The target is the CRISPR-associated endoribonuclease Cas2 from Desulfovibrionaceae.

Target sequence: MFMSKITRHLIAYDISCDKERYKVSKILEGFGFRVQESVFECDLTTQLKGRLIAKLEHLQIETGFVSIYPLGSHKPKDIGNAPPRINENYSFVI

Starting nanobody, numbered sequentially along the chain: DVQLQASGGGSVQAGGSLRLSCVASQNISSMPLMGWYRQVPGSQRERVALISGDDTTYAGSVEGRFTISRDNAKNSIYLQMNNLKPEDSAVYYCRAYYDDFYWGQGTQVTVSS

Here is the predicted structure of the unmutated complex.
């Protein structure tokens, strides 16, 4: 019996079609928080990550790609006026 | 580690049917995403059909002709291919996501005019 582990992920996309890009961002809003124009941070269990990947794959994106980087316990070092990070102990999944 | 074995390829005349099978080494009920892809020489693999839970998605070129399905008891997914056309000729691969992406061996489908 395994306990679910939450791991912080950075999710970035580079998609040229506006309609496709919008659909990706709408899905990601259900899993985490936008931290830059095309970058989200999401706290994901294995199950949540699988659901996210399935939703993204069903979009059949043709004009770019989405990359998912596990961050673990690493925190970014921000240069410039970055907005405050939200509480990392909390996440939502659709 | 997930192993996938695809089978059911072969030669068929245009308008015919084939059914591909993909058997997984682990319980597919725990896999968030499975699907079929195809590749002709010199091209990238293209998505053909995806299945996740009750959701299915098809490439436009095969919608209405191909049906993806799963049988959890047989640990398998299938691709029923009807009204086959010469442009459907390709090597077909199954793919699954569990803790990473895994690919099966290809199975050749050849559709003659």
């Amino acid at each position: 019996m395994f306990m679910s582990k939450i791991t912080r992920h950075l999710i970035a996309y580079d998609i040229s079609c506006d309609k496709e890009r919008y659909k990706v961002s709408k899905i990601l809003e259900g899993f985490g928080f936008r931290v830059q124009e095309s970058v989200f941070e999401c706290d994901l269990t294995t199950q949540l990550k699988g659901r996210l990947i399935a939703k993204l794959e069903h979009l059949q994106i043709e004009t770019g790609f989405v990359s998912i980087y596990p961050l673990g316990s690493h925190k970014p070092k921000d240069i410039g006026n970055a907005p405050p990070r939200i509480n990392e102990n909390y996440s939502f999944v659709i | 580690d997930v192993q996938l074995q695809a089978s059911g390829g072969g030669s068929v005349q245009a308008g015919g049917s084939l059914r591909l099978s993909c058997v997984a080494s682990q319980n597919i009920s725990s896999m968030p995403l499975m699907g079929w892809y195809r590749q002709v020489p010199g091209s990238q693999r293209e998505r053909v059909a995806l299945i996740s839970g009750d959701d299915t998605t098809y490439a436009g070129s095969v919608e209405g002709r191909f049906t993806i399905s799963r049988d959890n008891a047989k640990n398998s997914i299938y691709l029923q291919m009807n009204n086959l056309k010469p442009e459907d000729s390709a090597v077909y691969y199954c793919r699954a996501y569990y803790d990473d992406f895994y690919w099966g061996q290809g199975t050749q489908v050849t559709v003659s005019s």

All structures and outcomes described here are computed predictions, and none has been measured in an experiment.

The first variant combines A59→L in the binder's CDR2 with Y97→V in CDR3, and it underperforms the starting design in silico by a wide margin. Before the edits, Y97 lies against G50 and I53 on a target helix, while A59 only grazes target Q60. Afterwards the binder cannot be placed with confidence. Valine may be too short to cover the surface that the ring did, but the effects of the two edits cannot be separated. The starting design remains the running best.

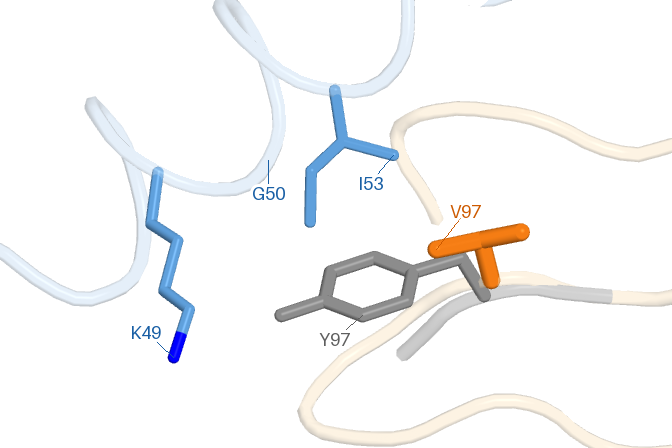
Y97→V, overlaid on the earlier design's pose, with the old side chain in gray, the new one in orange and target K49, G50 and I53 in blue. Here and below, any dashes link polar atoms that lie close in one sampled model; the text goes by what most predictions agree on, which may be fewer bonds.

L33→T, in CDR1, also strongly underperforms the running best. The leucine rests against target A54 and E57, and with threonine no reliable complex is predicted. A shorter, more polar side chain probably cannot reproduce leucine's fit against the alanine methyl group and the carbon stem of the glutamate.

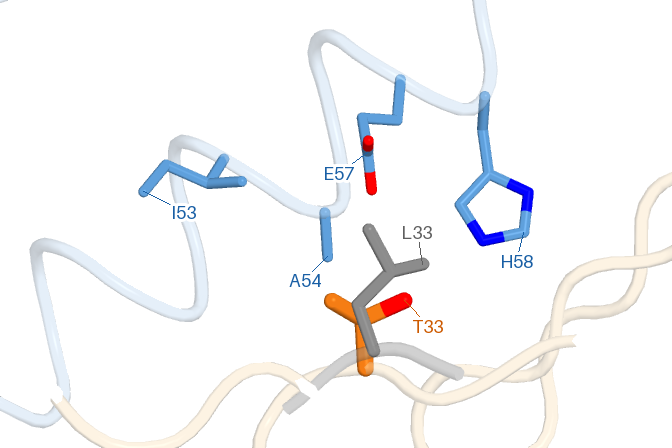
L33→T beside target I53, A54, E57 and H58.

With L50→Q in CDR2, the variant underperforms heavily. Binder L50 sits against target E57 and H58, whereas the glutamine variant has no trustworthy binding mode. A likely cost is placing an amide, which needs hydrogen-bond partners, where a nonpolar side chain has been covering the helix.

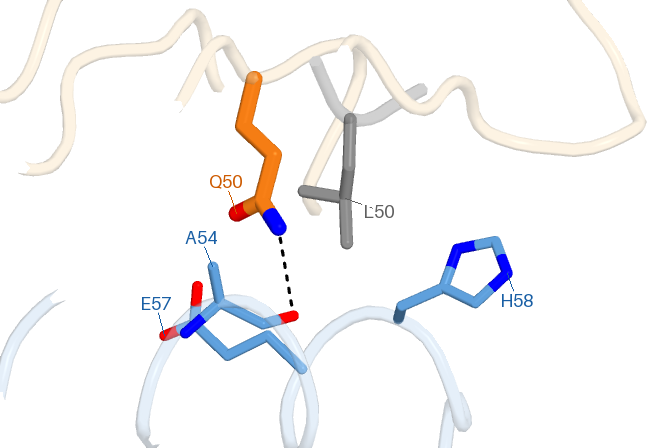
L50→Q with target A54, E57 and H58.

P32→S, in CDR1, outperforms the running best in silico. Proline touches target G50, while serine makes no consistent contact with the target, so the contacts do not explain the gain. Releasing proline's constraint on the backbone might let the loop settle more comfortably. The edit is carried forward.

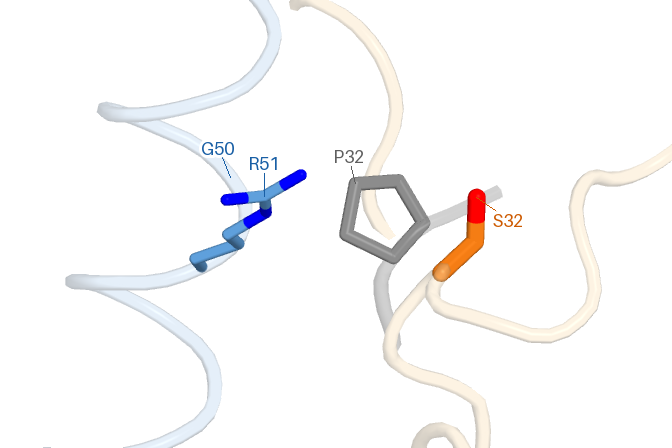
P32→S near target G50 and R51.

The next variant adds F101→Y in CDR3 and outperforms the running best. Phenylalanine leans on target I53; tyrosine instead forms a hydrogen bond to target E57. Elsewhere, binder T57 loses its packing against target Q60. The edit keeps the aromatic ring and adds a hydroxyl, a good donor for a carboxylate, which plausibly accounts for the gain. The running best now carries S32 and Y101.

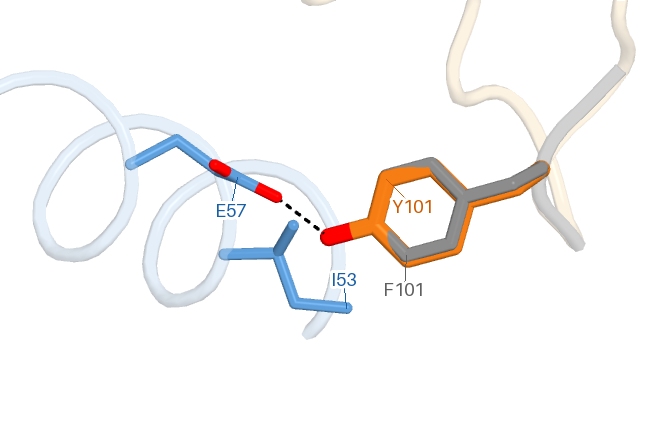
F101→Y with target I53 and E57.

Pairing Y58→L in CDR2 with Y98→M in CDR3 gives a variant about level with the running best. The backbone hydrogen bond between binder Y58 and target Q60 gives way to a glancing contact, and position 98 loses its faint touch on target T46. Binder T57 regains its packing against Q60. Neither tyrosine appears essential, although small gains and losses could be cancelling. Neither edit is kept.

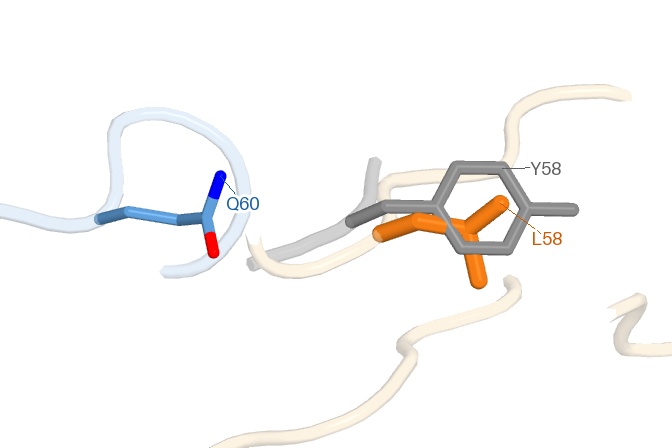
Y58→L next to target Q60.

Y58→N roughly matches the running best and is not carried forward. Asparagine preserves the backbone hydrogen bond to target Q60, which makes sense for an interaction that does not use the ring. Binder S32 picks up contact with target G50 and binder T57 with Q60, while binder D55 comes away from target H58. These shifts bring no clear net benefit.

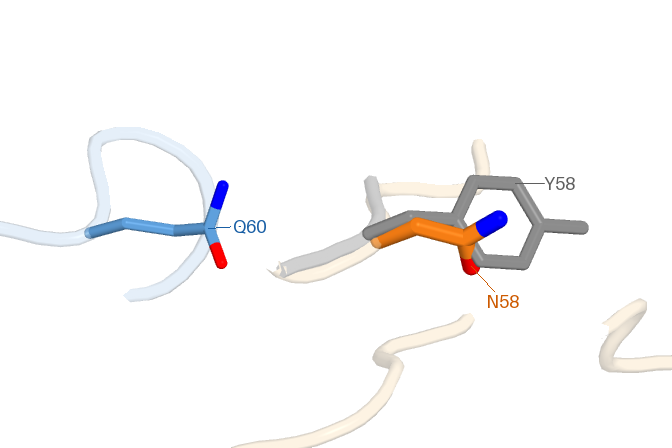
Y58→N next to target Q60.

Together, D55→Y in CDR2 and Y101→N in CDR3 underperform by a large margin. In the running best, D55 lies against target H58 and Y101 hydrogen-bonds to target E57; the variant yields no dependable placement. Asparagine can donate a hydrogen bond but may fall short of the glutamate, and a tyrosine at 55 may crowd the histidine. Either edit, or both, could be responsible.

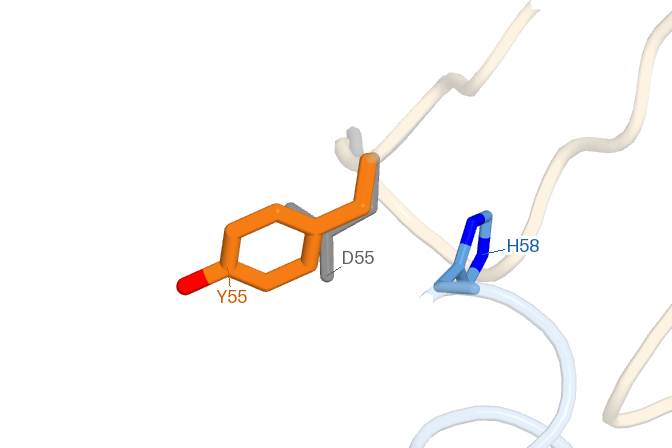
D55→Y, superimposed on the earlier design's pose, with target H58.

On its own, Y58→L performs about as well as the running best, which stays unchanged. The backbone hydrogen bond to target Q60 again fades to a light touch, and binder T57 shifts its packing from target H58 to Q60. With tyrosine, asparagine and leucine all faring similarly, binder position 58 looks tolerant of quite different chemistry.

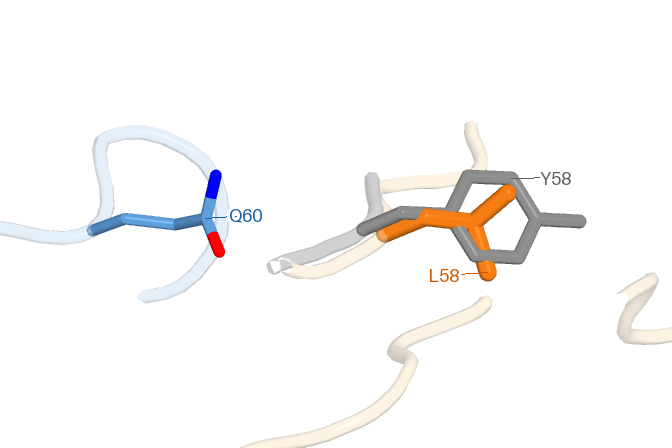
Y58→L and target Q60.

A variant carrying L33→Q and Y98→L greatly underperforms in silico. Its position on the target is uncertain, so only the old contacts can be read: L33 against target A54 and E57, and Y98 just brushing target T46. The earlier threonine result makes the polar replacement of L33 the likelier cause, though this pair does not isolate it.

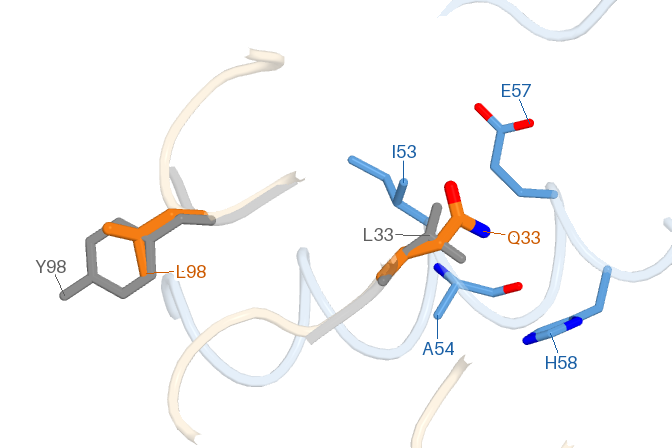
L33→Q and Y98→L, overlaid on the earlier design's pose, with target I53, A54, E57 and H58.

T57→S in CDR2, combined with Y101→H, underperforms sharply. Binder T57 both hydrogen-bonds to target H58 and packs against it, and Y101 bonds to target E57. No convincing complex emerges after the edits. Serine keeps the hydroxyl but lacks threonine's methyl group, and histidine keeps a ring but lacks tyrosine's reach. Either loss could matter, even though both edits look conservative.

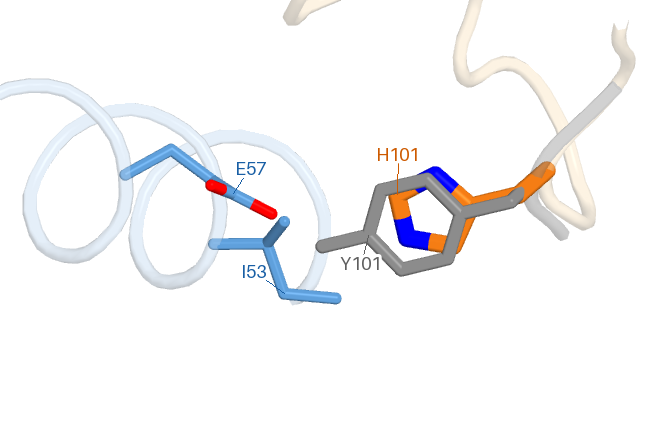
Y101→H, placed on the earlier design's pose, with target I53 and E57.

A59→N leaves performance essentially unchanged and is not kept. Asparagine, like alanine, only skims target Q60, suggesting that this position lies at the rim of the interface. That tolerance hints that Y97→V was the more damaging edit in the first variant, although leucine at 59 need not behave like asparagine.

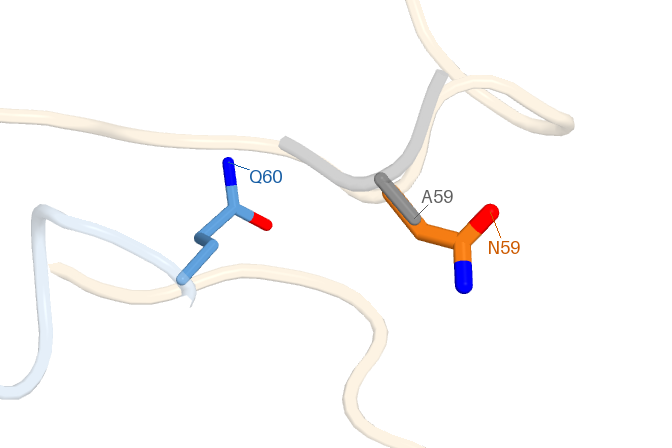
A59→N near target Q60.

The L33→F variant underperforms the running best, though less severely than those with threonine or glutamine here. Phenylalanine still contacts target A54 and E57. Around it, binder S32 gains contact with target G50 and binder D55 loses contact with target H58. Hydrophobic character seems enough to preserve the binding mode, but the larger, flat ring probably fits less well than leucine.

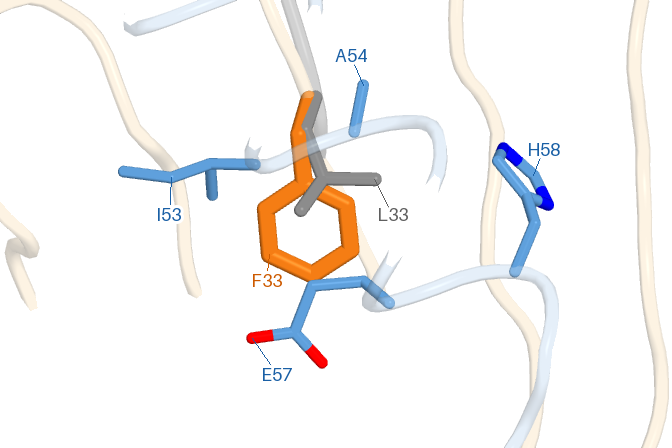
L33→F beside target I53, A54, E57 and H58.

With T57→Y alone, the design underperforms by a wide margin. Threonine offers target H58 a hydrogen bond and close packing, and the tyrosine variant cannot be positioned reliably. Both side chains carry a hydroxyl, but tyrosine holds it much farther from the backbone, on a ring that may not fit beside the histidine.

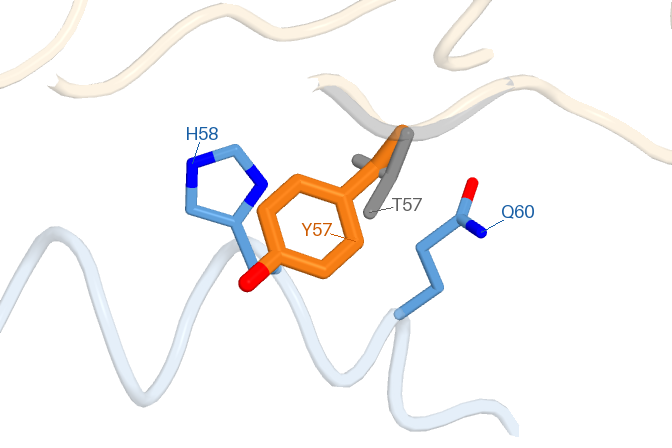
T57→Y, overlaid on the earlier design's pose, with target H58 and Q60.

Y101→Q strongly underperforms in silico. The edit removes the tyrosine that hydrogen-bonds to target E57, and the prediction no longer settles on a credible complex. Because this edit stands alone, it shows that the ability to donate a hydrogen bond is not sufficient here. Phenylalanine supports a binding mode without any donor, while the variants with glutamine, asparagine or histidine do not. The simplest reading is that a large, mostly nonpolar ring comes first and the hydroxyl adds to it.

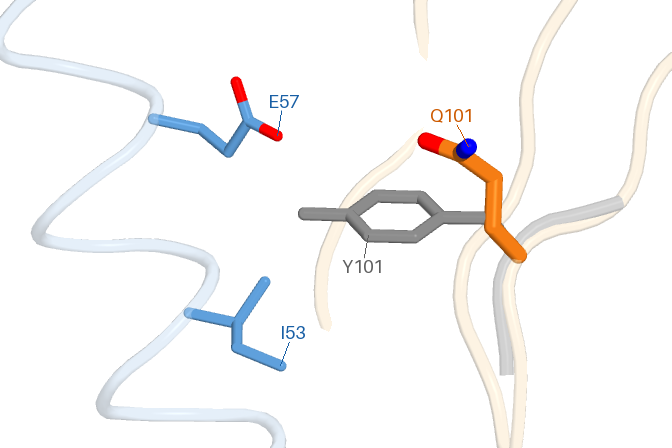
Y101→Q, superimposed on the earlier design's pose, with target I53 and E57.

G53→D in CDR2, together with Y98→L in CDR3, outperforms the running best. Binder position 53 has no persistent target contact as either glycine or aspartate, and leucine at 98 gives up tyrosine's slight touch on target T46. The new contacts appear elsewhere: binder D54 forms a salt bridge with target R51, and binder S32 settles against target G50. Replacing a flexible glycine may orient the neighboring D54 toward the arginine, but neither edit is tested alone, so the gain belongs to the pair. Both are kept.

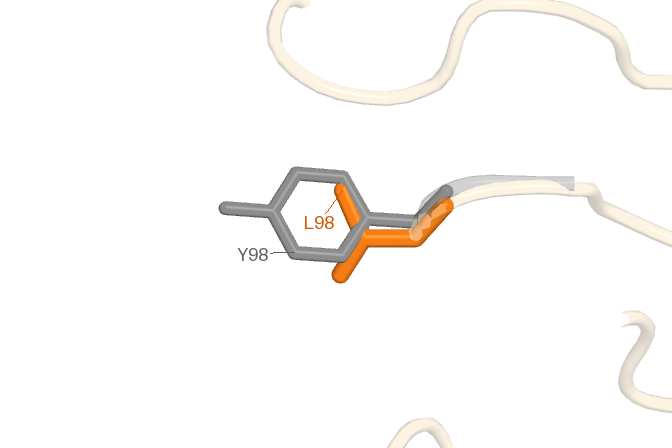
Y98→L, with no target residue near enough to be drawn.

This variant is the best design overall. It carries P32→S, G53→D, Y98→L and F101→Y and far outperforms the starting design in silico, with moderate confidence in its predicted interface.

Final sequence: DVQLQASGGGSVQAGGSLRLSCVASQNISSMSLMGWYRQVPGSQRERVALISDDDTTYAGSVEGRFTISRDNAKNSIYLQMNNLKPEDSAVYYCRAYLDDYYWGQGTQVTVSS

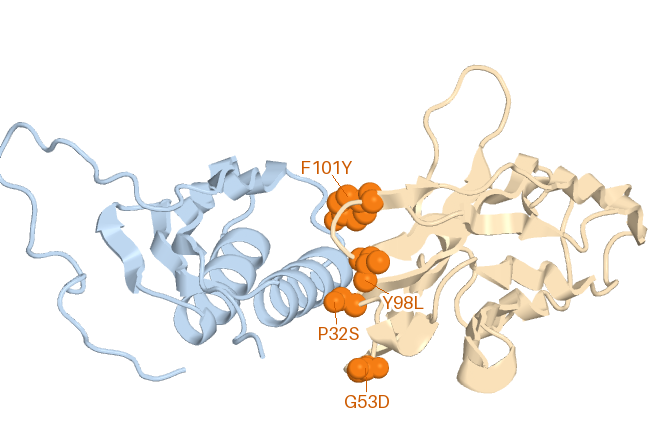
The whole final complex, with the target in pale blue, the binder in pale orange and the side chains that differ from the start as orange spheres.

The predictions favor a binder that covers the target helix from G50 to H58 with nonpolar side chains and supplies well-placed partners for its polar groups. Leucine is the preferred residue of those tried at binder positions 33 and 50, the first against target A54 and E57 and the second against E57 and H58. Target E57 also takes a salt bridge from binder R95 and a hydrogen bond from binder Y101, where a ring bearing a hydroxyl does best. Target H58 is met by the small hydroxyl side chains of binder S52 and T57, with D55 alongside. Binder Y97 covers target G50 and I53, binder D54 pairs with target R51, and binder R47 and the backbone at Y58 engage target Q60. Of these, R47, S52, D54 and R95 are never edited, so their roles rest on modelled contacts alone.

The predictions also favor serine over proline at binder position 32, and D53 together with L98, while positions 58 and 59 accept some changes without benefit. They disfavor polar replacements for L33 or L50, a bulky ring at 33 or 57, and a smaller polar side chain at 101. Shrinking Y97, enlarging D55 and trimming T57 to serine are also suspect, though each is seen only alongside another edit.